Editing a minibinder against a DUF3179 domain-containing protein

The target is a DUF3179 domain-containing protein, represented by this sequence: MYAESLSSPLQGRVVYREGDLAFDFEPSDLADLRRRRFEVGTLVAETLSVEVGLPQGIILYAWGYSPWQAWLTVPGAPVDVVDGVVMIDPEGIVPGVGFSLQKDESDVWWTQYDPESGWCNVTNGRRDAVATRVATDTVIGTDETGITSVWLRPTFLP

The starting binder is: MDELELLREAAYKVRYEEKSEELFRVLQRLQGAVYEKNIRDGLSEEDEEKVIEIAERLAESDDEEELERAASFGRELIKEIRK

Predicted complex (target, then binder):
Amino acid sequence: MYAESLSSPLQGRVVYREGDLAFDFEPSDLADLRRRRFEVGTLVAETLSVEVGLPQGIILYAWGYSPWQAWLTVPGAPVDVVDGVVMIDPEGIVPGVGFSLQKDESDVWWTQYDPESGWCNVTNGRRDAVATRVATDTVIGTDETGITSVWLRPTFLP
Amino acid sequence: MDELELLREAAYKVRYEEKSEELFRVLQRLQGAVYEKNIRDGLSEEDEEKVIEIAERLAESDDEEELERAASFGRELIKEIRK
Repeated sequence: MYAESLSSPLQGRVVYREGDLAFDFEPSDLADLRRRRFEVGTLVAETLSVEVGLPQGIILYAWGYSPWQAWLTVPGAPVDVVDGVVMIDPEGIVPGVGFSLQKDESDVWWTQYDPESGWCNVTNGRRDAVATRVATDTVIGTDETGITSVWLRPTFLP
Repeated sequence: MDELELLREAAYKVRYEEKSEELFRVLQRLQGAVYEKNIRDGLSEEDEEKVIEIAERLAESDDEEELERAASFGRELIKEIRK
């Protein structure tokens, strides 16, 4: 039973609060979320936080600061999306401290937004080899080196 | 000093420790206010000091009353910045 619930995308709603200039994730099933997050770590892509369930290294959802004024308007939506789980190596992740996905000064992350599709894409410019829906309106792009994108389709709130 | 980075780190800590949803929300809103003020004309030196105060001192408390005062302080700072 618990293994099956961990294999499903986390259900909920991605929101973007314009007054906060920030994303959040509103889970619809708190018990499911708590089964996935005995302890939590945080990755950082640009300014966005990506929650990780520890000790397994399971990507949960995204939240946090992302000023829309800095978004670039770029058409796009995630393609060839499959439901699944994204696992990262939890080594070096310290609970309560953000772990930057930016590997060095040349590994730049930024946010794209397509108003037609409604998708935001927080990306380092590498192509997604695999696109995995890990939560409602939340898709993680990966390649052989790691995470390449975080796609979010928010409901915009004041 | 990068006030936005301090606020982001404070929000991470407050959310991780689950010690005040109210303060977490205030810190998020303050991030937005600071960002928009920086675009307009930047924080005054007084407001910079207040951002540092909430991020480095008030948000680190384990005392519920101190956390409630921090949230109130943050809400007043948001109003001041947005004037």

All structures and outcomes here come from computation, and none from measurement.

Is the binder predicted to bind better with Ala11 to Trp in its first helix and Glu36 to Leu in its second? No, far worse. Ala11 only grazes target Trp63, whereas Trp11 rests against target Trp63, Gly64 and Tyr65. Leu36 meets target Pro67 and Gln69 but gives up glutamate's hydrogen bond to Gln69, and binder Tyr35 loses its packing against target Leu21 and Gln69. The new contacts may not repay those losses. The starting binder remains the parent, the best design so far and the base for further edits.

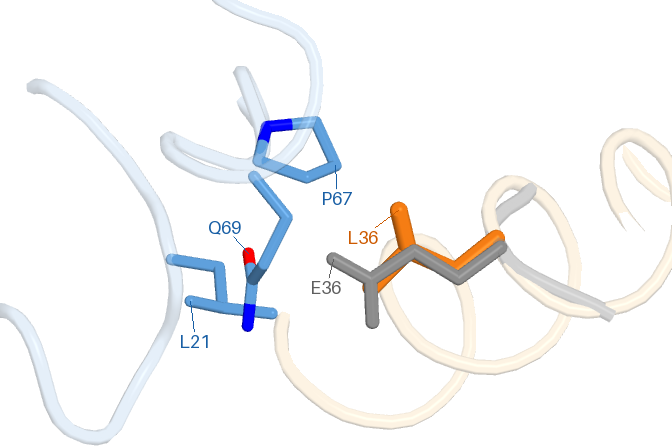
Glu36 to Leu near target Leu21, Pro67 and Gln69, with the old binder overlaid on the new pose (old side chain gray, new orange, target residues blue). Only one of the repeated predictions is pictured each time, with dashes for its possible hydrogen bonds; only those that persist from model to model count as bonds in the text.

How do Phe24 to Glu and Glu36 to Asp, both in the second helix, change predicted binding? They erode it severely. In the parent, Phe24 lies against target Trp63 and Glu36 hydrogen-bonds to target Gln69, but this design cannot be placed reliably on the target. A charge may be a poor substitute for aromatic packing, though the shorter acid at position 36 could also contribute.

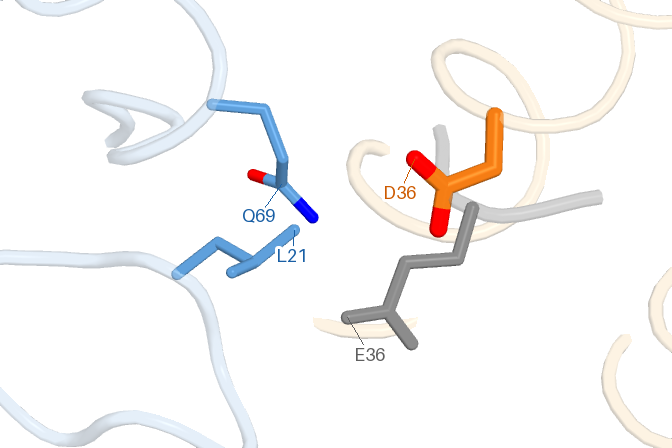
Glu36 to Asp, with target Leu21 and Gln69.

True or false: Arg15 to Ala is expected to cost the binder some of its binding? True, a great deal. From the first helix, Arg15 forms a salt bridge with target Asp24 and leans on target Trp63. With alanine, no dependable bound arrangement emerges. This lone edit suggests that arginine's charge, its reach or both are important here.

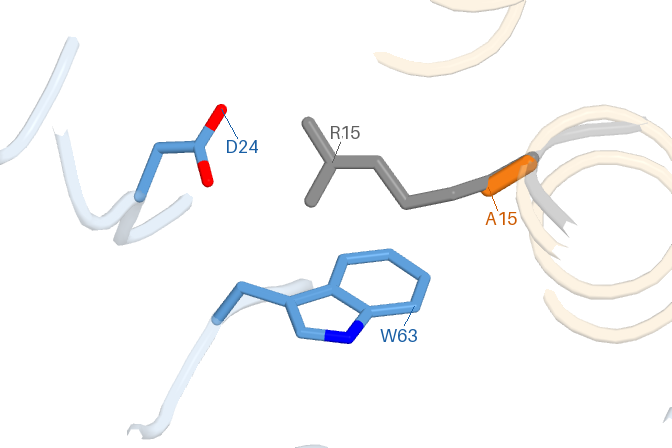
Arg15 to Ala, overlaid on the parent's pose, with target Asp24 and Trp63.

Are Arg15 to Asn and Tyr16 to Phe tolerated without loss of predicted affinity? No, it falls steeply, and the binder's position becomes uncertain. Asparagine is short and neutral, so it cannot reproduce the salt bridge to target Asp24. Tyr16 hydrogen-bonds to target Glu39 and touches target Val40, Pro95 and Gly96; phenylalanine keeps the ring but lacks the hydroxyl. Losing Arg15 may be explanation enough.

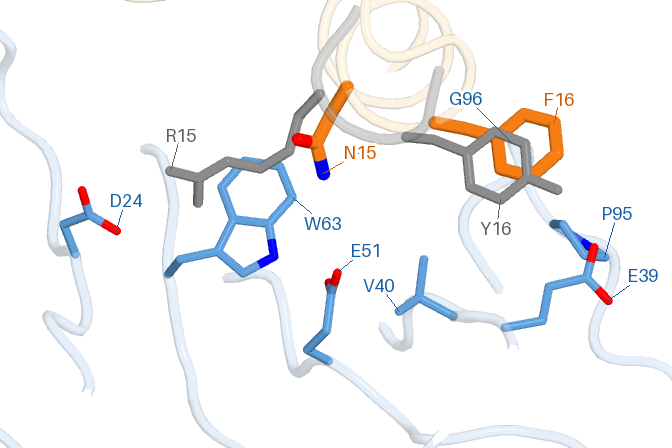
Arg15 to Asn and Tyr16 to Phe, with target Asp24, Glu39, Val40 and Trp63.

Does Gln28 to Phe give better modelled binding? No, much worse. Gln28, in the second helix, sits against target Asp20, while the edited binder finds no convincing fit. A rigid, nonpolar ring probably suits the space beside that acidic loop residue less well than a flexible amide does.

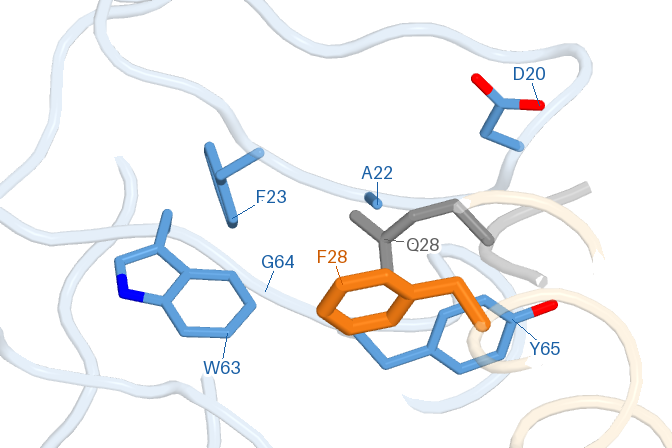
Gln28 to Phe, with target Asp20, Trp63 and Tyr65.

What do Arg15 to Leu and Tyr35 to Leu do to computed binding? They weaken it greatly, leaving no trustworthy complex. Leu15 has no charge to pair with target Asp24. Leu35 replaces a broad ring that spans target Leu21, Tyr65, Pro67 and Gln69. Since removing Arg15 is already costly, the effect of the second edit is unclear.

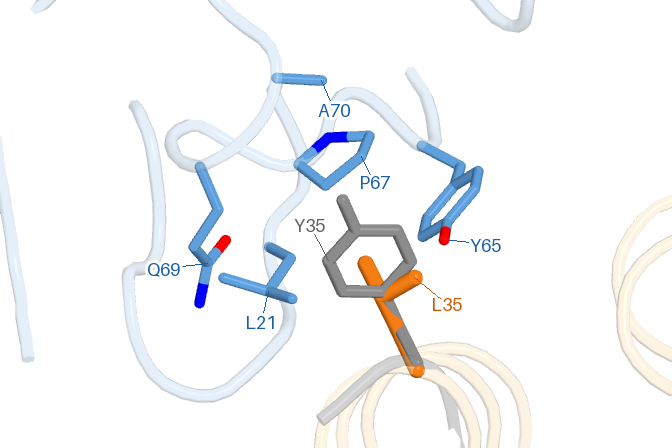
Tyr35 to Leu, overlaid on the parent's pose, with target Leu21, Tyr65, Pro67 and Gln69.

True or false: Arg8 to Trp, Tyr12 to Thr and Glu36 to Lys together reduce predicted binding? True, and heavily. In the parent, Arg8 brushes target Val44 and Thr47, Tyr12 contacts target Trp63, and Glu36 hydrogen-bonds to target Gln69. The edits add bulk, remove a ring and reverse a charge, respectively. Without a reliable structure for the design, none can be singled out.

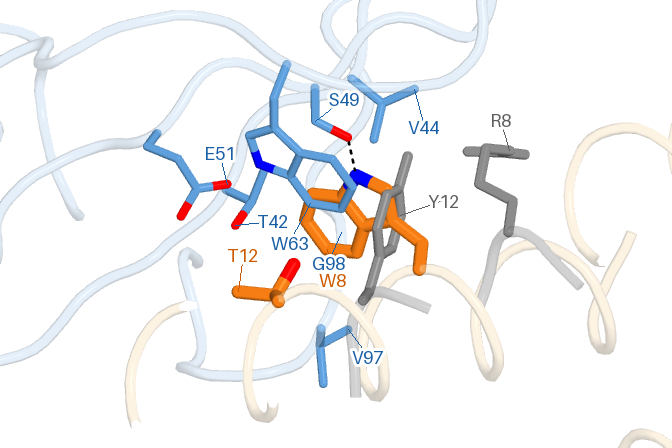
Arg8 to Trp and Tyr12 to Thr, with target Thr42, Val44 and Trp63.

Can the binder take Ala11 to Tyr, Tyr12 to Trp and Gln31 to Trp without losing modelled affinity? No, the loss is large. Tyr11 hydrogen-bonds to target Asp24 and presses on target Trp63. Position 12 leaves Trp63 for target Arg37, Val40 and Tyr61, while position 31 stays against target Tyr65. The binder shifts, and its Arg15 and Phe24 both lose their packing on Trp63. The larger rings appear to make new contacts by displacing useful ones.

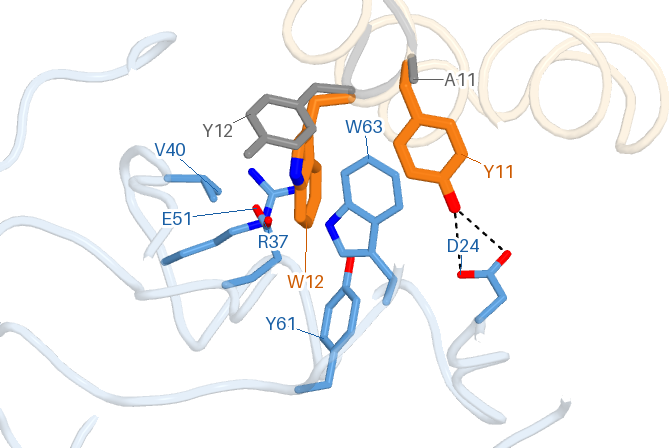
Ala11 to Tyr and Tyr12 to Trp, with the old binder overlaid on the new pose near target Asp24, Arg37, Tyr61 and Trp63.

Is binding expected to be better with Tyr16 to Ser, Glu18 to Arg and Gln31 to Asn? Yes, far better. Ser16 trades tyrosine's broad contacts for a hydrogen bond to the backbone of target Gly96. Asn31 keeps the contact with target Tyr65, and binder Ala11 now settles against target Trp63. Smaller side chains may let the helices seat more closely, although no edit is isolated. In the binder's loop, Arg18 puts a positive charge near target Arg37, which Glu18 hardly reaches, and that pairing does not explain a gain. This design becomes the parent.

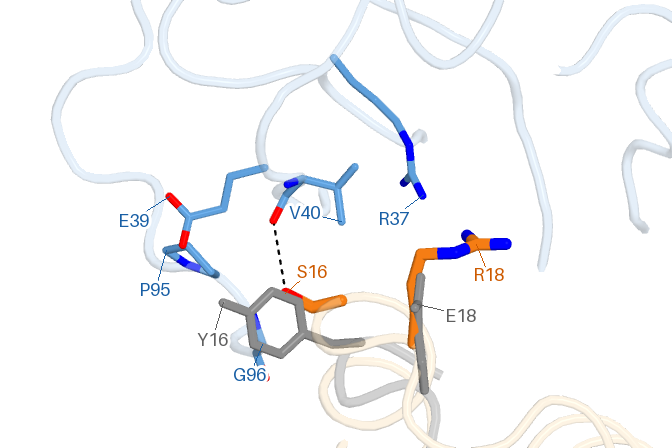
Tyr16 to Ser and Glu18 to Arg, with target Arg37, Glu39 and Gly96.

How do Arg15 to Asn and Ser16 to Ile affect the new parent's predicted binding? They cut it sharply, and no clear binding mode remains. Asparagine cannot form the salt bridge to target Asp24, and isoleucine has no hydroxyl to offer the backbone of target Gly96. Either change could contribute, and neither is kept.

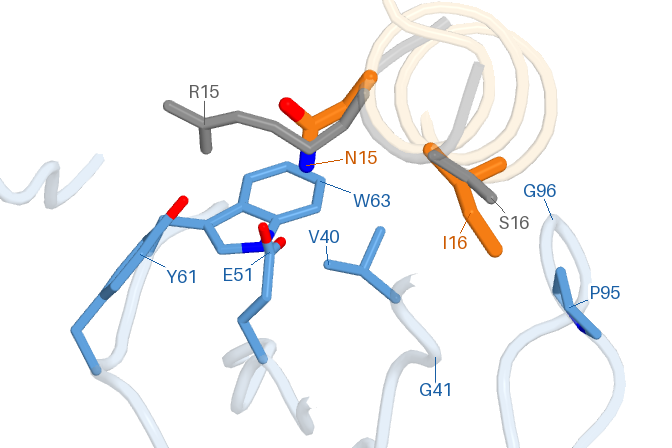
Arg15 to Asn and Ser16 to Ile, overlaid on the parent's pose, with target Trp63, Pro95 and Gly96.

True or false: Arg29 to Tyr costs the binder some modelled binding? True, by a wide margin. Arg29, in the second helix, rests against target Asp20 in the parent, but the tyrosine design has no credible placement. A flexible, positive side chain plausibly suits this acidic loop better than a stiff aromatic one.

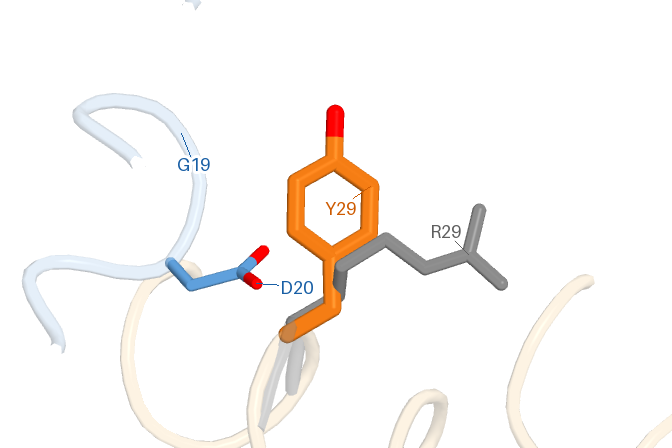
Arg29 to Tyr, overlaid on the parent's pose, with target Gly19 and Asp20.

Is Tyr12 to Ile tolerated without loss of predicted affinity? Yes, and the prediction even improves. In this parent, Tyr12 touches target Thr42, Val44, Trp63, Gly96 and Gly98. Ile12 keeps Thr42, Trp63 and Gly96, lets go of the others and adds target Val97. A compact hydrophobic side chain seems to fit better where these target strands meet the loop. The edit is carried forward.

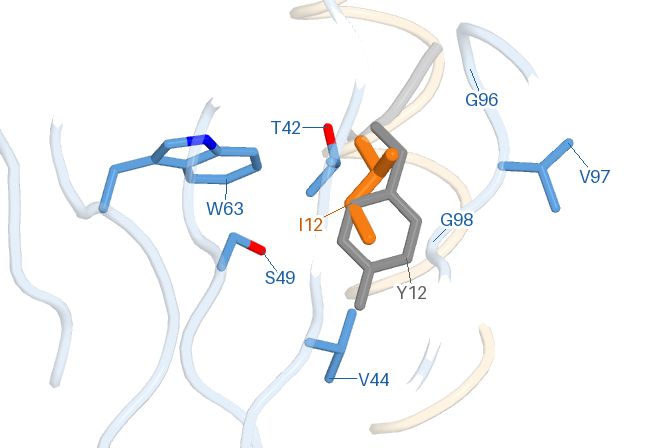
Tyr12 to Ile, with target Thr42, Trp63, Gly96 and Val97.

Do Arg18 to Gly and Gly32 to Ala make computed binding better? No, about the same. Although close to target Arg37, the parent's Arg18 forms a salt bridge with target Glu51 and a hydrogen bond with target Tyr61; glycine makes no lasting contact. Position 32 exchanges a backbone hydrogen bond with target Asp20 for packing against Asp20 and neighboring Leu21. Gains and losses may cancel, and the parent stays.

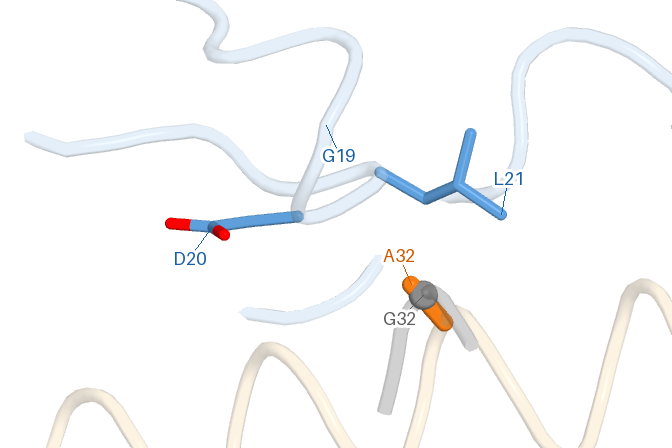
Gly32 to Ala, with target Gly19, Asp20 and Leu21.

Briefly, how do Arg15 to Gln, Ser16 to Asn and Arg18 to Lys change expected binding? They undermine it badly, leaving the complex ill defined. Lys18 retains a positive charge, but Asn16 alters the side chain that meets target Gly96, and neutral Gln15 cannot form a salt bridge with target Asp24. The loss of Arg15 is again the likeliest cause, and the edits are dropped.

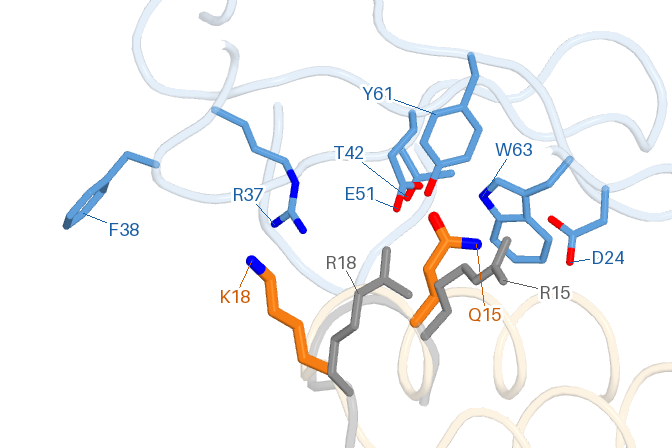
Arg15 to Gln and Arg18 to Lys, overlaid on the parent's pose, with target Asp24, Arg37, Glu51 and Trp63.

True or false: Gly32 to Ala alone lowers predicted binding? False; it stays about level. This second-helix position again swaps its backbone hydrogen bond for packing against target Asp20 and Leu21. Binder Glu36 gains contact with Leu21, while binder Ile12 loses target Val97. There seems to be room for a methyl group but no clear benefit, so the parent keeps glycine.

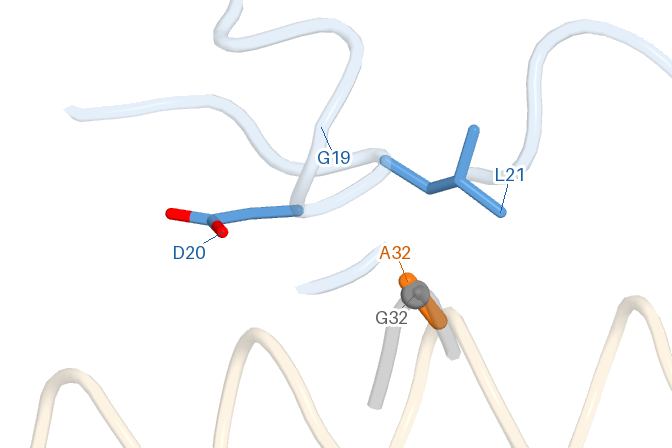
Gly32 to Ala beside target Gly19, Asp20 and Leu21.

Are Glu22 to Asp and Arg29 to Lys tolerated without loss of modelled affinity? Yes, and it even rises. Position 22, in the second helix, has no persistent target contact with either acid. Arg29 touches target Gly19 and forms a salt bridge with target Asp20, whereas Lys29 only skims them. Elsewhere, binder Arg8 gains packing against target Val44, and binder Leu27 gains a backbone hydrogen bond to target Tyr65. Binder Ile12 loses target Val97, and binder Arg18 loses its hydrogen bond to target Tyr61. These mixed changes do not clearly explain the gain. Both edits pass into the parent.

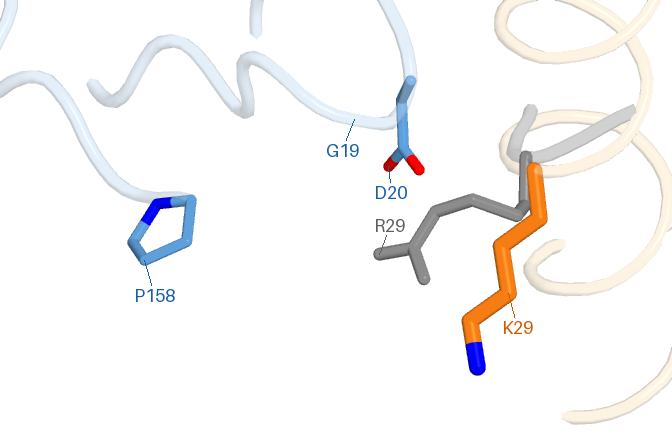
Arg29 to Lys, with target Gly19, Asp20 and Pro158.

Is the binder predicted to bind better with Ala11 to Val, Gln28 to His and Glu36 to Ala? No, far worse, with no settled position on the target. The parent's Ala11 nestles against target Trp63 and Tyr65, and its Gln28 touches target Asp20 and hydrogen-bonds to Tyr65. Its Glu36 makes only glancing contacts. Crowding by valine or a poorer fit for histidine could be responsible, and the parent is retained.

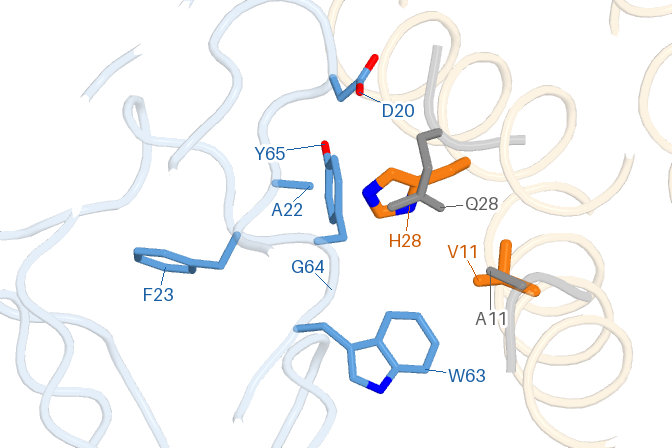
Ala11 to Val and Gln28 to His, with target Asp20, Trp63 and Tyr65.

The best design overall carries Tyr12 to Ile, Tyr16 to Ser, Glu18 to Arg, Glu22 to Asp, Arg29 to Lys and Gln31 to Asn. Its interface is confidently modelled, and it is predicted to bind far better than the starting binder. Its sequence is: MDELELLREAAIKVRSERKSEDLFRVLQKLNGAVYEKNIRDGLSEEDEEKVIEIAERLAESDDEEELERAASFGRELIKEIRK

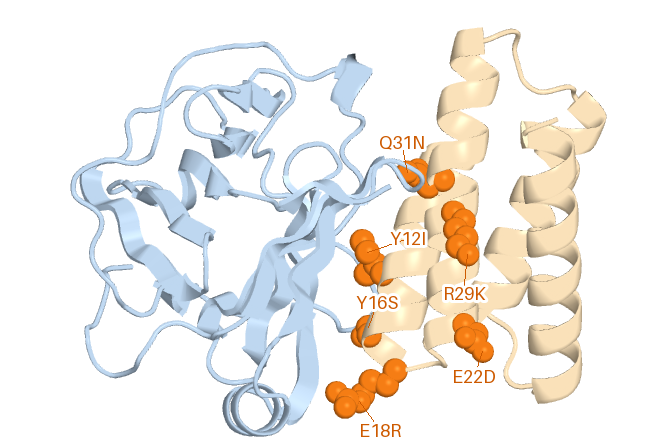
The final complex, with the target pale blue, the binder pale orange and side chains that differ from the start as orange spheres.

The predictions favor a binder whose first two helices fit around target Trp63, Tyr65 and the loop containing Asp20. The clearest preference is for binder Arg15, which pairs with target Asp24 and lies against Trp63; every design lacking it fares far worse. Binder Ala11, Ile12 and Phe24 complete the hydrophobic surroundings of Trp63, with isoleucine preferred to tyrosine at position 12.

Around this core, the favored binder has modest polar side chains: Ser16 at target Gly96, and Gln28 and Asn31 between target Asp20 and Tyr65. Binder position 29 suits a flexible, positive residue, position 32 accepts glycine or alanine, and Tyr35 covers target Leu21, Pro67 and Gln69. Support for Ala11, Ser16, Phe24, Lys29, Asn31 and Tyr35 in the binder comes from combined edits and is less certain. The predictions argue against replacing Arg15 or placing aromatic rings at positions 28 and 29 and, more tentatively, against enlarging Ala11 or putting a charge at position 24.